# Side-chain swaps in a minibinder against a barstar domain protein

The target was a barstar (barnase inhibitor) domain-containing protein from Pseudomonadota, possibly a single domain of it: MEMKALINYFYMDGNNIKEKKDFYIKLDEFLGFNAYVEGSAQVPVLDVLWDVMTCGAGLNCVLYWQHSESSKKNLGIEYFNKIIDTLKEVENYQIKQCELYEQYKNDSPFKFYLE

The starting design was a 94-residue minibinder: SRAEILQFVFELTRLFFRFIREAHELLRDLDPENAEEIEEEILEKAEEAREQIDEKVEETDLPEEEAQRQANKVKQWIQNYLQKVHARVQAVLQ

Modelled complex:
Amino acid sequence: MEMKALINYFYMDGNNIKEKKDFYIKLDEFLGFNAYVEGSAQVPVLDVLWDVMTCGAGLNCVLYWQHSESSKKNLGIEYFNKIIDTLKEVENYQIKQCELYEQYKNDSPFKFYLE
Amino acid sequence: SRAEILQFVFELTRLFFRFIREAHELLRDLDPENAEEIEEEILEKAEEAREQIDEKVEETDLPEEEAQRQANKVKQWIQNYLQKVHARVQAVLQ
Repeated sequence: MEMKALINYFYMDGNNIKEKKDFYIKLDEFLGFNAYVEGSAQVPVLDVLWDVMTCGAGLNCVLYWQHSESSKKNLGIEYFNKIIDTLKEVENYQIKQCELYEQYKNDSPFKFYLE
Repeated sequence: SRAEILQFVFELTRLFFRFIREAHELLRDLDPENAEEIEEEILEKAEEAREQIDEKVEETDLPEEEAQRQANKVKQWIQNYLQKVHARVQAVLQ
């Protein structure tokens, strides 16, 4: 018996991504994590994003990154591409997890789109 | 409702993120001499996170079965991360 979990859709307006912290704030709205809420020494956000999502966060979620070329210009191509590579690697990781493991049989892997 | 479920998942995910961030801070100093102690501290933080998740299940207005289902998912995320930590500790000890 299969009952697929409902998919949650999130929209990130890339015009509002002016610097790295804006992306992290939007991640909080999407995934519920506050990379910069605490005042302790900063942990690299992409490494945390990788760990959080490859442990299961973001399953059953679709992210639309709207106006992503604006984000790319503001963040710089090198950092923007690191984000995109991380998100693509998460997609691939979660596809494999959903294919291989019974515990994820009713889950859909994370998916994102640049618009 | 769907909105209430998402809010609950959001709260649990914040507890998981806090745990991950605390673990990343401990792992910054990872070396062969402290690796087993660091892993043990991370295991203690994981248990604290599980206790906080259990508190959220007790506090929520969601049906018990739904709340526990979401909590079990996030507890599995914690376990998945502990496996990553263990592998990293083993690699340092080689």

The site combined nonpolar target residues, including L31, F33, V48, V52 and C55, with the acidic D28, E29, D47, D51 and D107. The binder met it with two helices. Helix 1 stretched from the target's L6 and N8, past L31, to V48 and D51, while helix 3 covered the segment around C55 and reached D107.

All structures and binding effects described here were computed, and none was measured. Each mutant was made from the best design so far, the incumbent, and compared with it.

## H24W

Once H24W was made, the binder was predicted to grip the target about as tightly as the starting design did. In helix 1, H24 had rested against the target's V43, D47 and V48 and hydrogen-bonded to D51. Tryptophan kept only the packing with D47 and V48, and its broader ring may have made up for the rest. The starting design remained the incumbent.

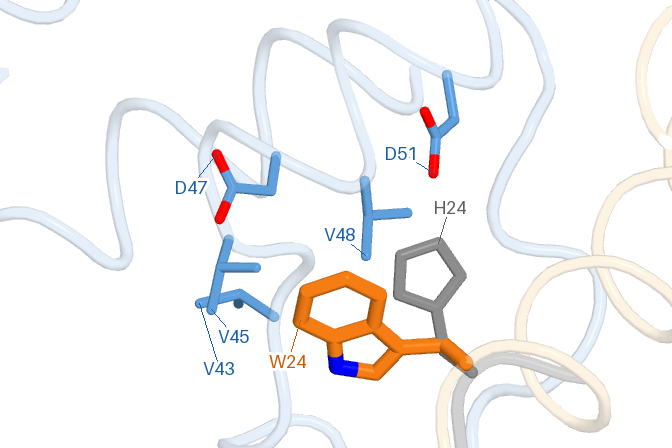
H24W, with the old side chain in gray, the new one in orange, and target residues including D47, V48 and D51 in blue. These views use one predicted model apiece and draw its polar contacts as dashes; the description keeps to bonds found in a majority of the models.

## K73R

Under K73R, predicted binding was better. Lysine and arginine at this helix 3 position both formed a salt bridge with the target's D107; elsewhere, binder H24 lost touch with target V43. Arginine's broad guanidinium group may meet the carboxylate with better geometry, although the contacts alone did not show why it won. K73R was carried forward.

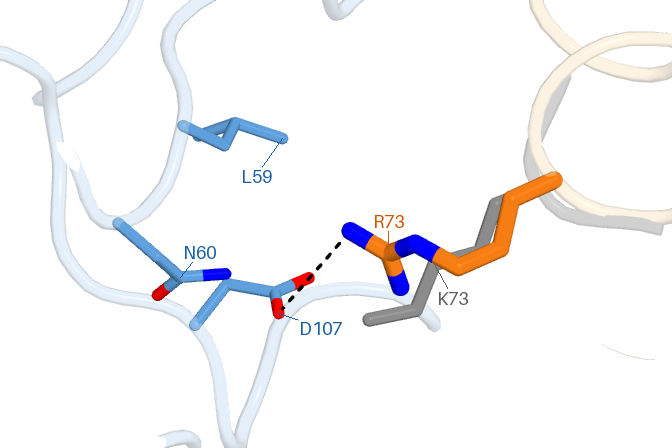
K73R with the target's L59, N60 and D107.

## W77M

When W77M was introduced, the modelled complex was weaker. Methionine lay against the same target residues as the helix 3 tryptophan, C55, G56 and A57, and binder H24 and R28 picked up contacts with target V43 and Q42, respectively. A flat ring may have covered this stretch better in this particular design, but no lost contact explained the drop. W77 stayed.

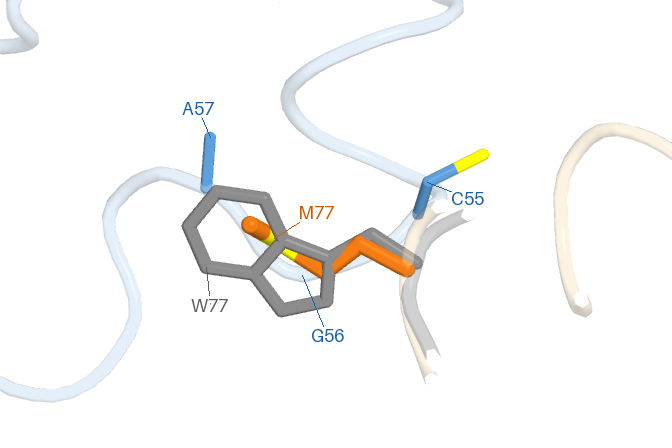
W77M beside the target's C55, G56 and A57.

## R14M

Swapping in R14M left a far weaker predicted binder. R14, in helix 1, had formed a salt bridge with the target's D28 and leaned on G32, whereas methionine only grazed G32 and N34. Other helix 1 contacts shifted, and binder R2 lost its hydrogen bond to the backbone of target I7. Removing the positive partner of D28 was the likely main cost, and the swap was dropped.

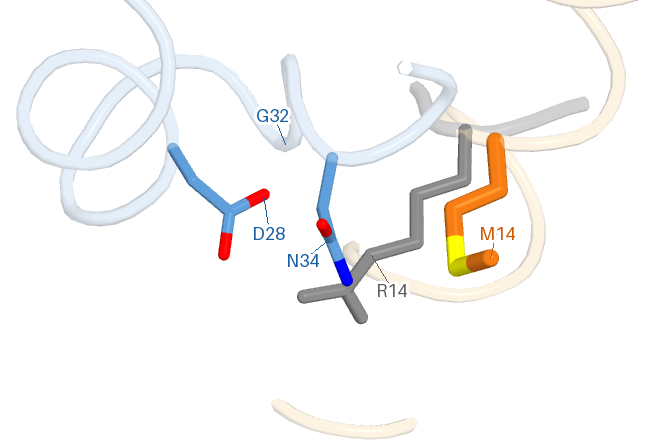
R14M with the target's D28, G32 and N34.

## R2L

Once R2L was made, the binder was expected to hold the target more loosely than the incumbent did. At the start of helix 1, R2 had packed against the target's L6 and hydrogen-bonded to N8 and the I7 backbone. A leucine side chain cannot make such bonds, and this one merely brushed L6. A new hydrogen bond from binder R28 to target Q42 apparently did not compensate, so R2 stayed.

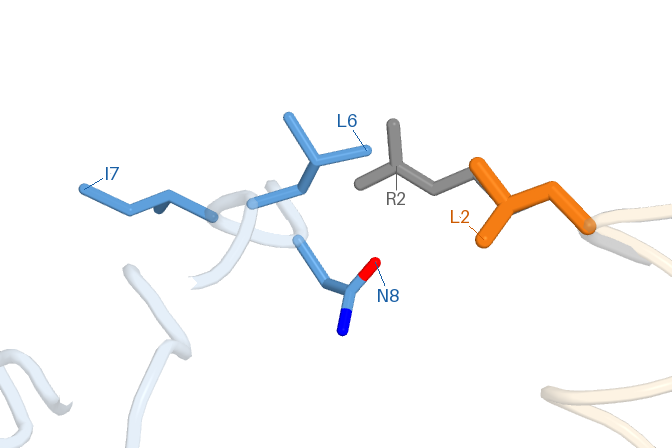
R2L next to the target's L6, I7 and N8.

## N80S

Under N80S, computed binding was worse. N80, in helix 3, had sat against the target's C55 and hydrogen-bonded to its backbone and to Y104. Serine kept only a faint contact with C55. Although polar, it was probably too short to reach the partners of the asparagine amide. The mutant was set aside.

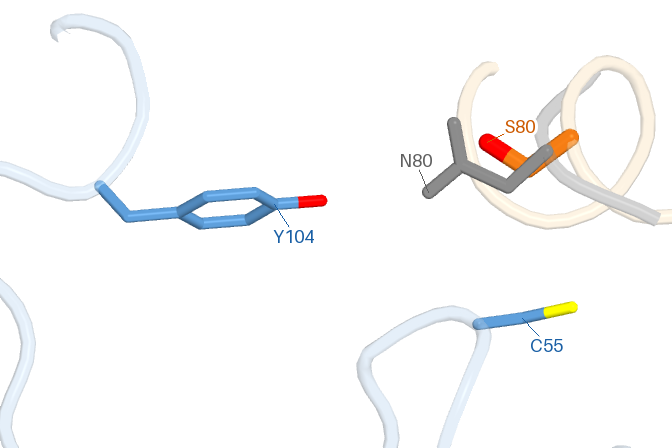
N80S with the target's C55 and Y104.

## I20L

When I20L was introduced, the predicted complex was far weaker. Leucine kept this helix 1 position's contact with the target's V52 and added Y36. Binder F17 also gained contacts, while binder H24 lost its packing with target D47. Leucine branches farther from the backbone than isoleucine, so its shape may have disturbed the seating of the helix despite the added contacts. The incumbent stood.

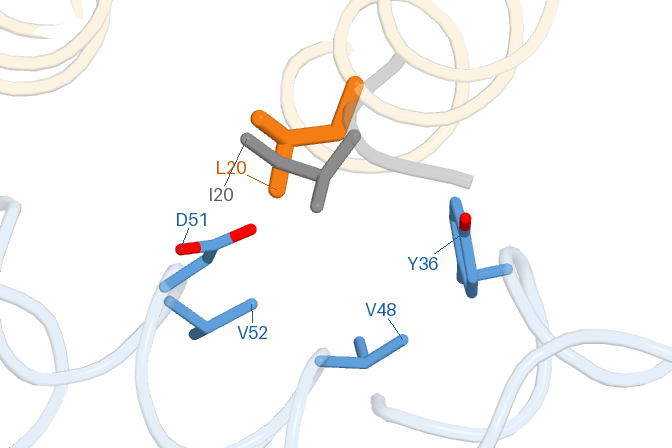
I20L among the target's Y36, V48, D51 and V52.

## Y81M

Swapping in Y81M gave a weaker binder in the prediction. Methionine, like the helix 3 tyrosine, lay against the target's D51 and C55. The changes appeared elsewhere: binder K84 gained a salt bridge to target D51, and binder R14 lost its bridge to target D28. That trade may have been unfavorable, but the local contacts offered no explanation. The swap was not kept.

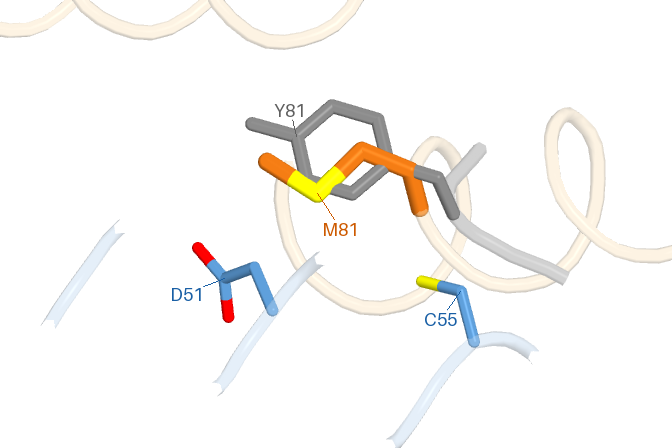
Y81M beside the target's D51 and C55.

## T13L

Once T13L was made, the binder was predicted to grip far more loosely. In the incumbent, T13 of helix 1 nestled against the target's G32. Leucine made only glancing contact with target L31 and A57, and binder F10 came away from target F30. Glycine lets a neighboring helix approach closely, which may have left too little room for leucine. T13 stayed.

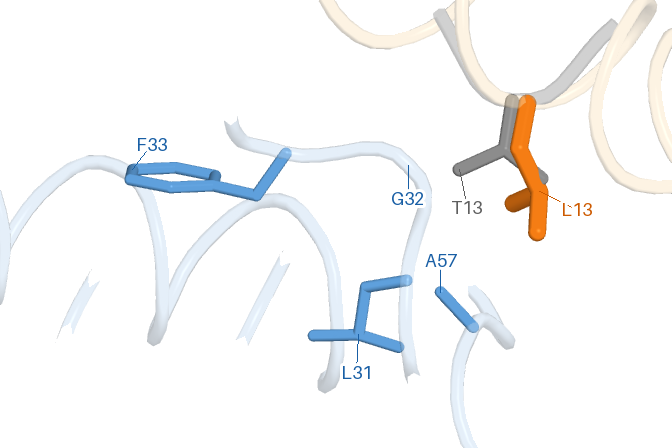
T13L with the target's L31, G32, F33 and A57.

## Y81N

Under Y81N, predicted binding was far worse. Tyrosine had packed against the target's D51 and C55, but the mutant could not be placed reliably on the target. With no trustworthy new contacts to compare, the structural cause remained uncertain. The incumbent was retained.

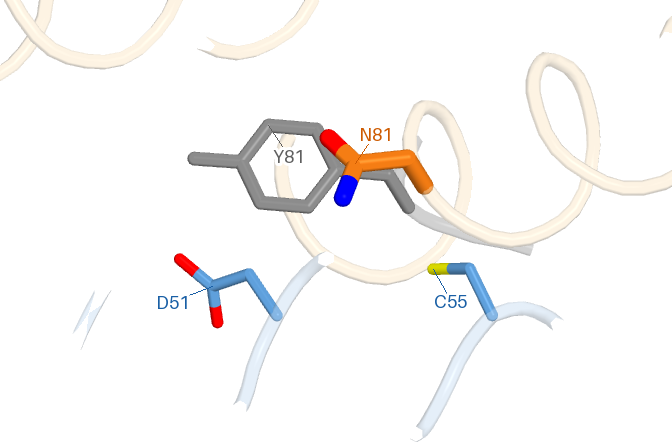
Y81N with the target's D51 and C55.

## T13Y

When T13Y was introduced, the computed complex was much weaker. Tyrosine kept threonine's contact with the target's G32 and added L31, yet binder R2 lost its hold on target L6 and the I7 backbone. As with leucine, extra bulk at position 13 seemed to dislodge other parts of helix 1. This swap was dropped too.

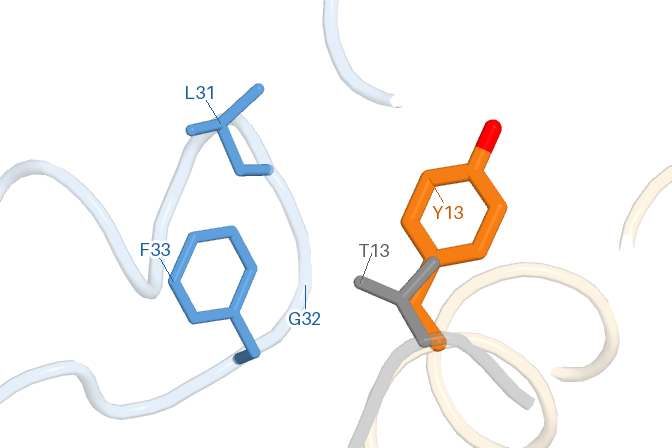
T13Y near the target's L31, G32 and F33.

## I20V

Swapping in I20V produced a stronger predicted binder. Valine still rested on the target's V52, while binder F17 gained contact with that residue and binder E25 with target V43. Valine keeps isoleucine's branch next to the backbone but is a carbon smaller. Together with I20L, this suggested that a compact, beta-branched side chain let helix 1 settle best. I20V joined K73R in the incumbent.

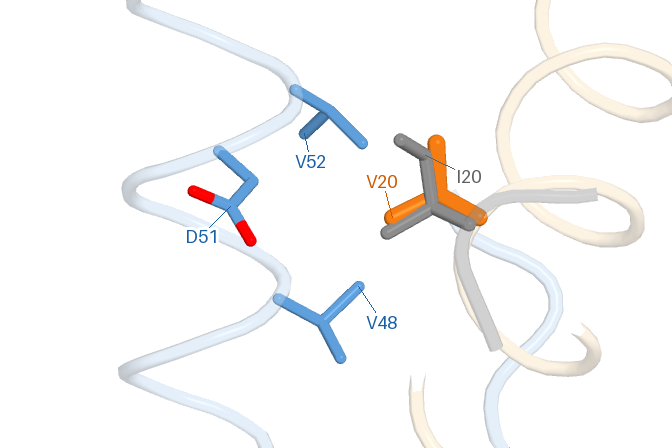
I20V with the target's V48, D51 and V52.

## F17A

Once F17A was made, the binder was expected to grip more tightly than the incumbent did. The helix 1 phenylalanine had touched the target's L31, G32, F33 and V52, and alanine kept only F33. Meanwhile binder K84 gained a salt bridge with target D51. The ring may have crowded the interface, so that removing it let both helices sit more comfortably. F17A was carried forward.

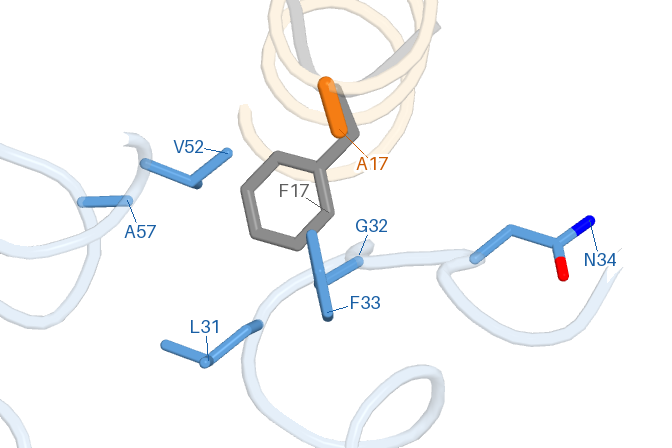
F17A among target residues including L31, G32, F33 and V52.

## F10K

Under F10K, modelled binding was better. The binder's F10, in helix 1, had lain against the target's own F10 and the stretch from E29 to G32. Lysine kept the packing with F30, L31 and G32 and hydrogen-bonded to the E29 backbone, while binder R14 gained packing against target D28. Lysine probably suited this acidic neighborhood by offering both a nonpolar stem and a positive, hydrogen-bonding tip. The mutant became the incumbent.

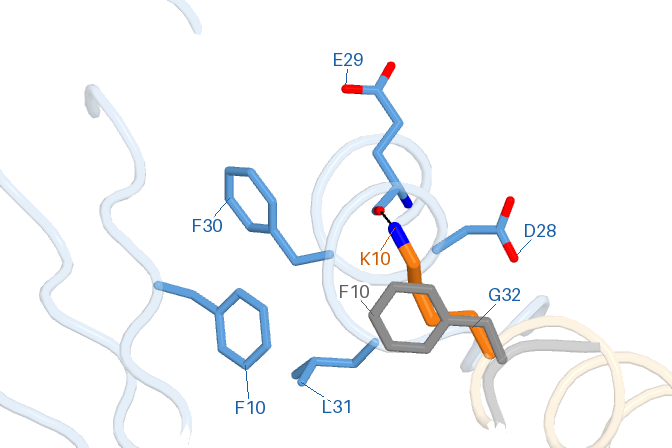
The binder's F10K swap with the target's F10 and D28 through G32.

## E25V

When E25V was introduced, the complex was predicted to be about as tight as before. E25, in helix 1, had leaned on the target's V43, which valine only skimmed, and binder R14 lost its packing against target D28. Neither contact appeared to matter much, and E25 stayed.

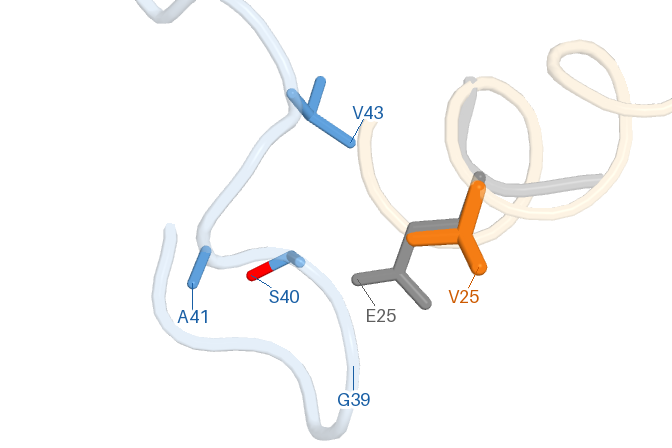
E25V near the target's G39, S40, A41 and V43.

## W77M in the F10K/F17A/I20V/K73R background

Swapping in W77M this time left a roughly equal predicted binder. Both side chains again covered the target's C55, G56 and A57, so the contacts did not explain why the earlier penalty had gone. The intervening helix 1 swaps may together have made the interface less dependent on the ring. With no gain, the incumbent kept W77.

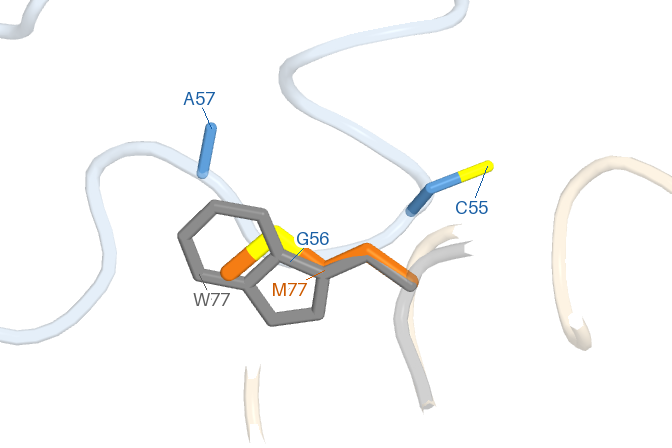
W77M in this background, with the target's C55, G56 and A57.

## Y81A

Once Y81A was made, the binder's predicted grip was about the same as the incumbent's. Alanine gave up tyrosine's packing against the target's D51 and scarcely reached C55, so the ring seemed dispensable here. Methionine and asparagine had been tried in an earlier incumbent, and their poorer results could reflect either those side chains or that background. Y81 stayed.

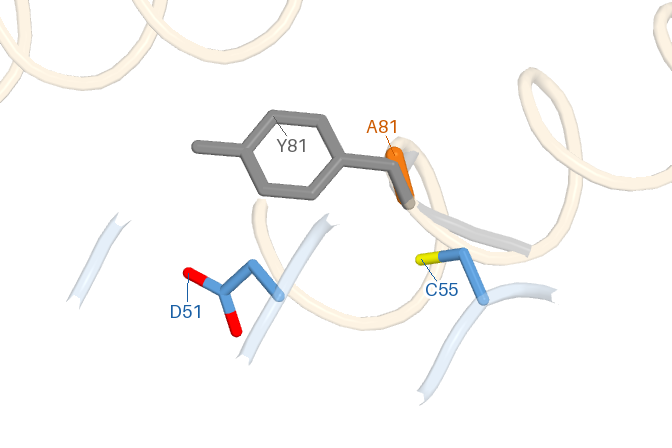
Y81A next to the target's D51 and C55.

## The final design

The best design overall was F10K/F17A/I20V/K73R, predicted to bind far better than the start and modelled with a confident interface.

Its sequence was: SRAEILQFVKELTRLFARFVREAHELLRDLDPENAEEIEEEILEKAEEAREQIDEKVEETDLPEEEAQRQANRVKQWIQNYLQKVHARVQAVLQ

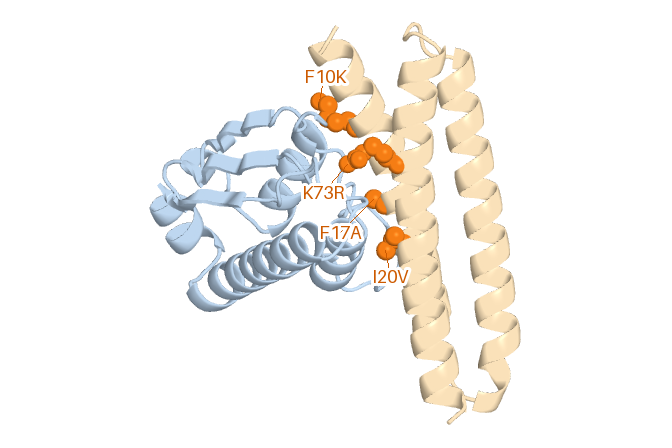
The whole final complex, with the target in pale blue, the binder in pale orange, and the side chains that differ from the start as orange spheres.

## What this target wants from a binder

The predictions favored long, positive side chains facing the target's acids and exposed backbone: binder R2 at target I7 and N8, K10 at E29, R14 at D28, and R73 at D107. They also favored asparagine over serine at binder position 80, where the amide reached the backbone of target C55.

In the middle of helix 1 they favored compact residues: T13 against target G32, A17 against F33, and V20 against V48 and V52. Binder F16 and K84 also lined the interface but were never varied. Positions 24 and 25 each tolerated the swap tried, while methionine at 77 and alanine at 81 were neutral in the final background, a tolerance that may not transfer to other designs.

The changes to avoid, by these predictions, were nonpolar replacements for the binder's R2 or R14, bulk at 13, leucine at 20, a shortened side chain at 80 and, at least in the background tested, methionine or especially asparagine at 81.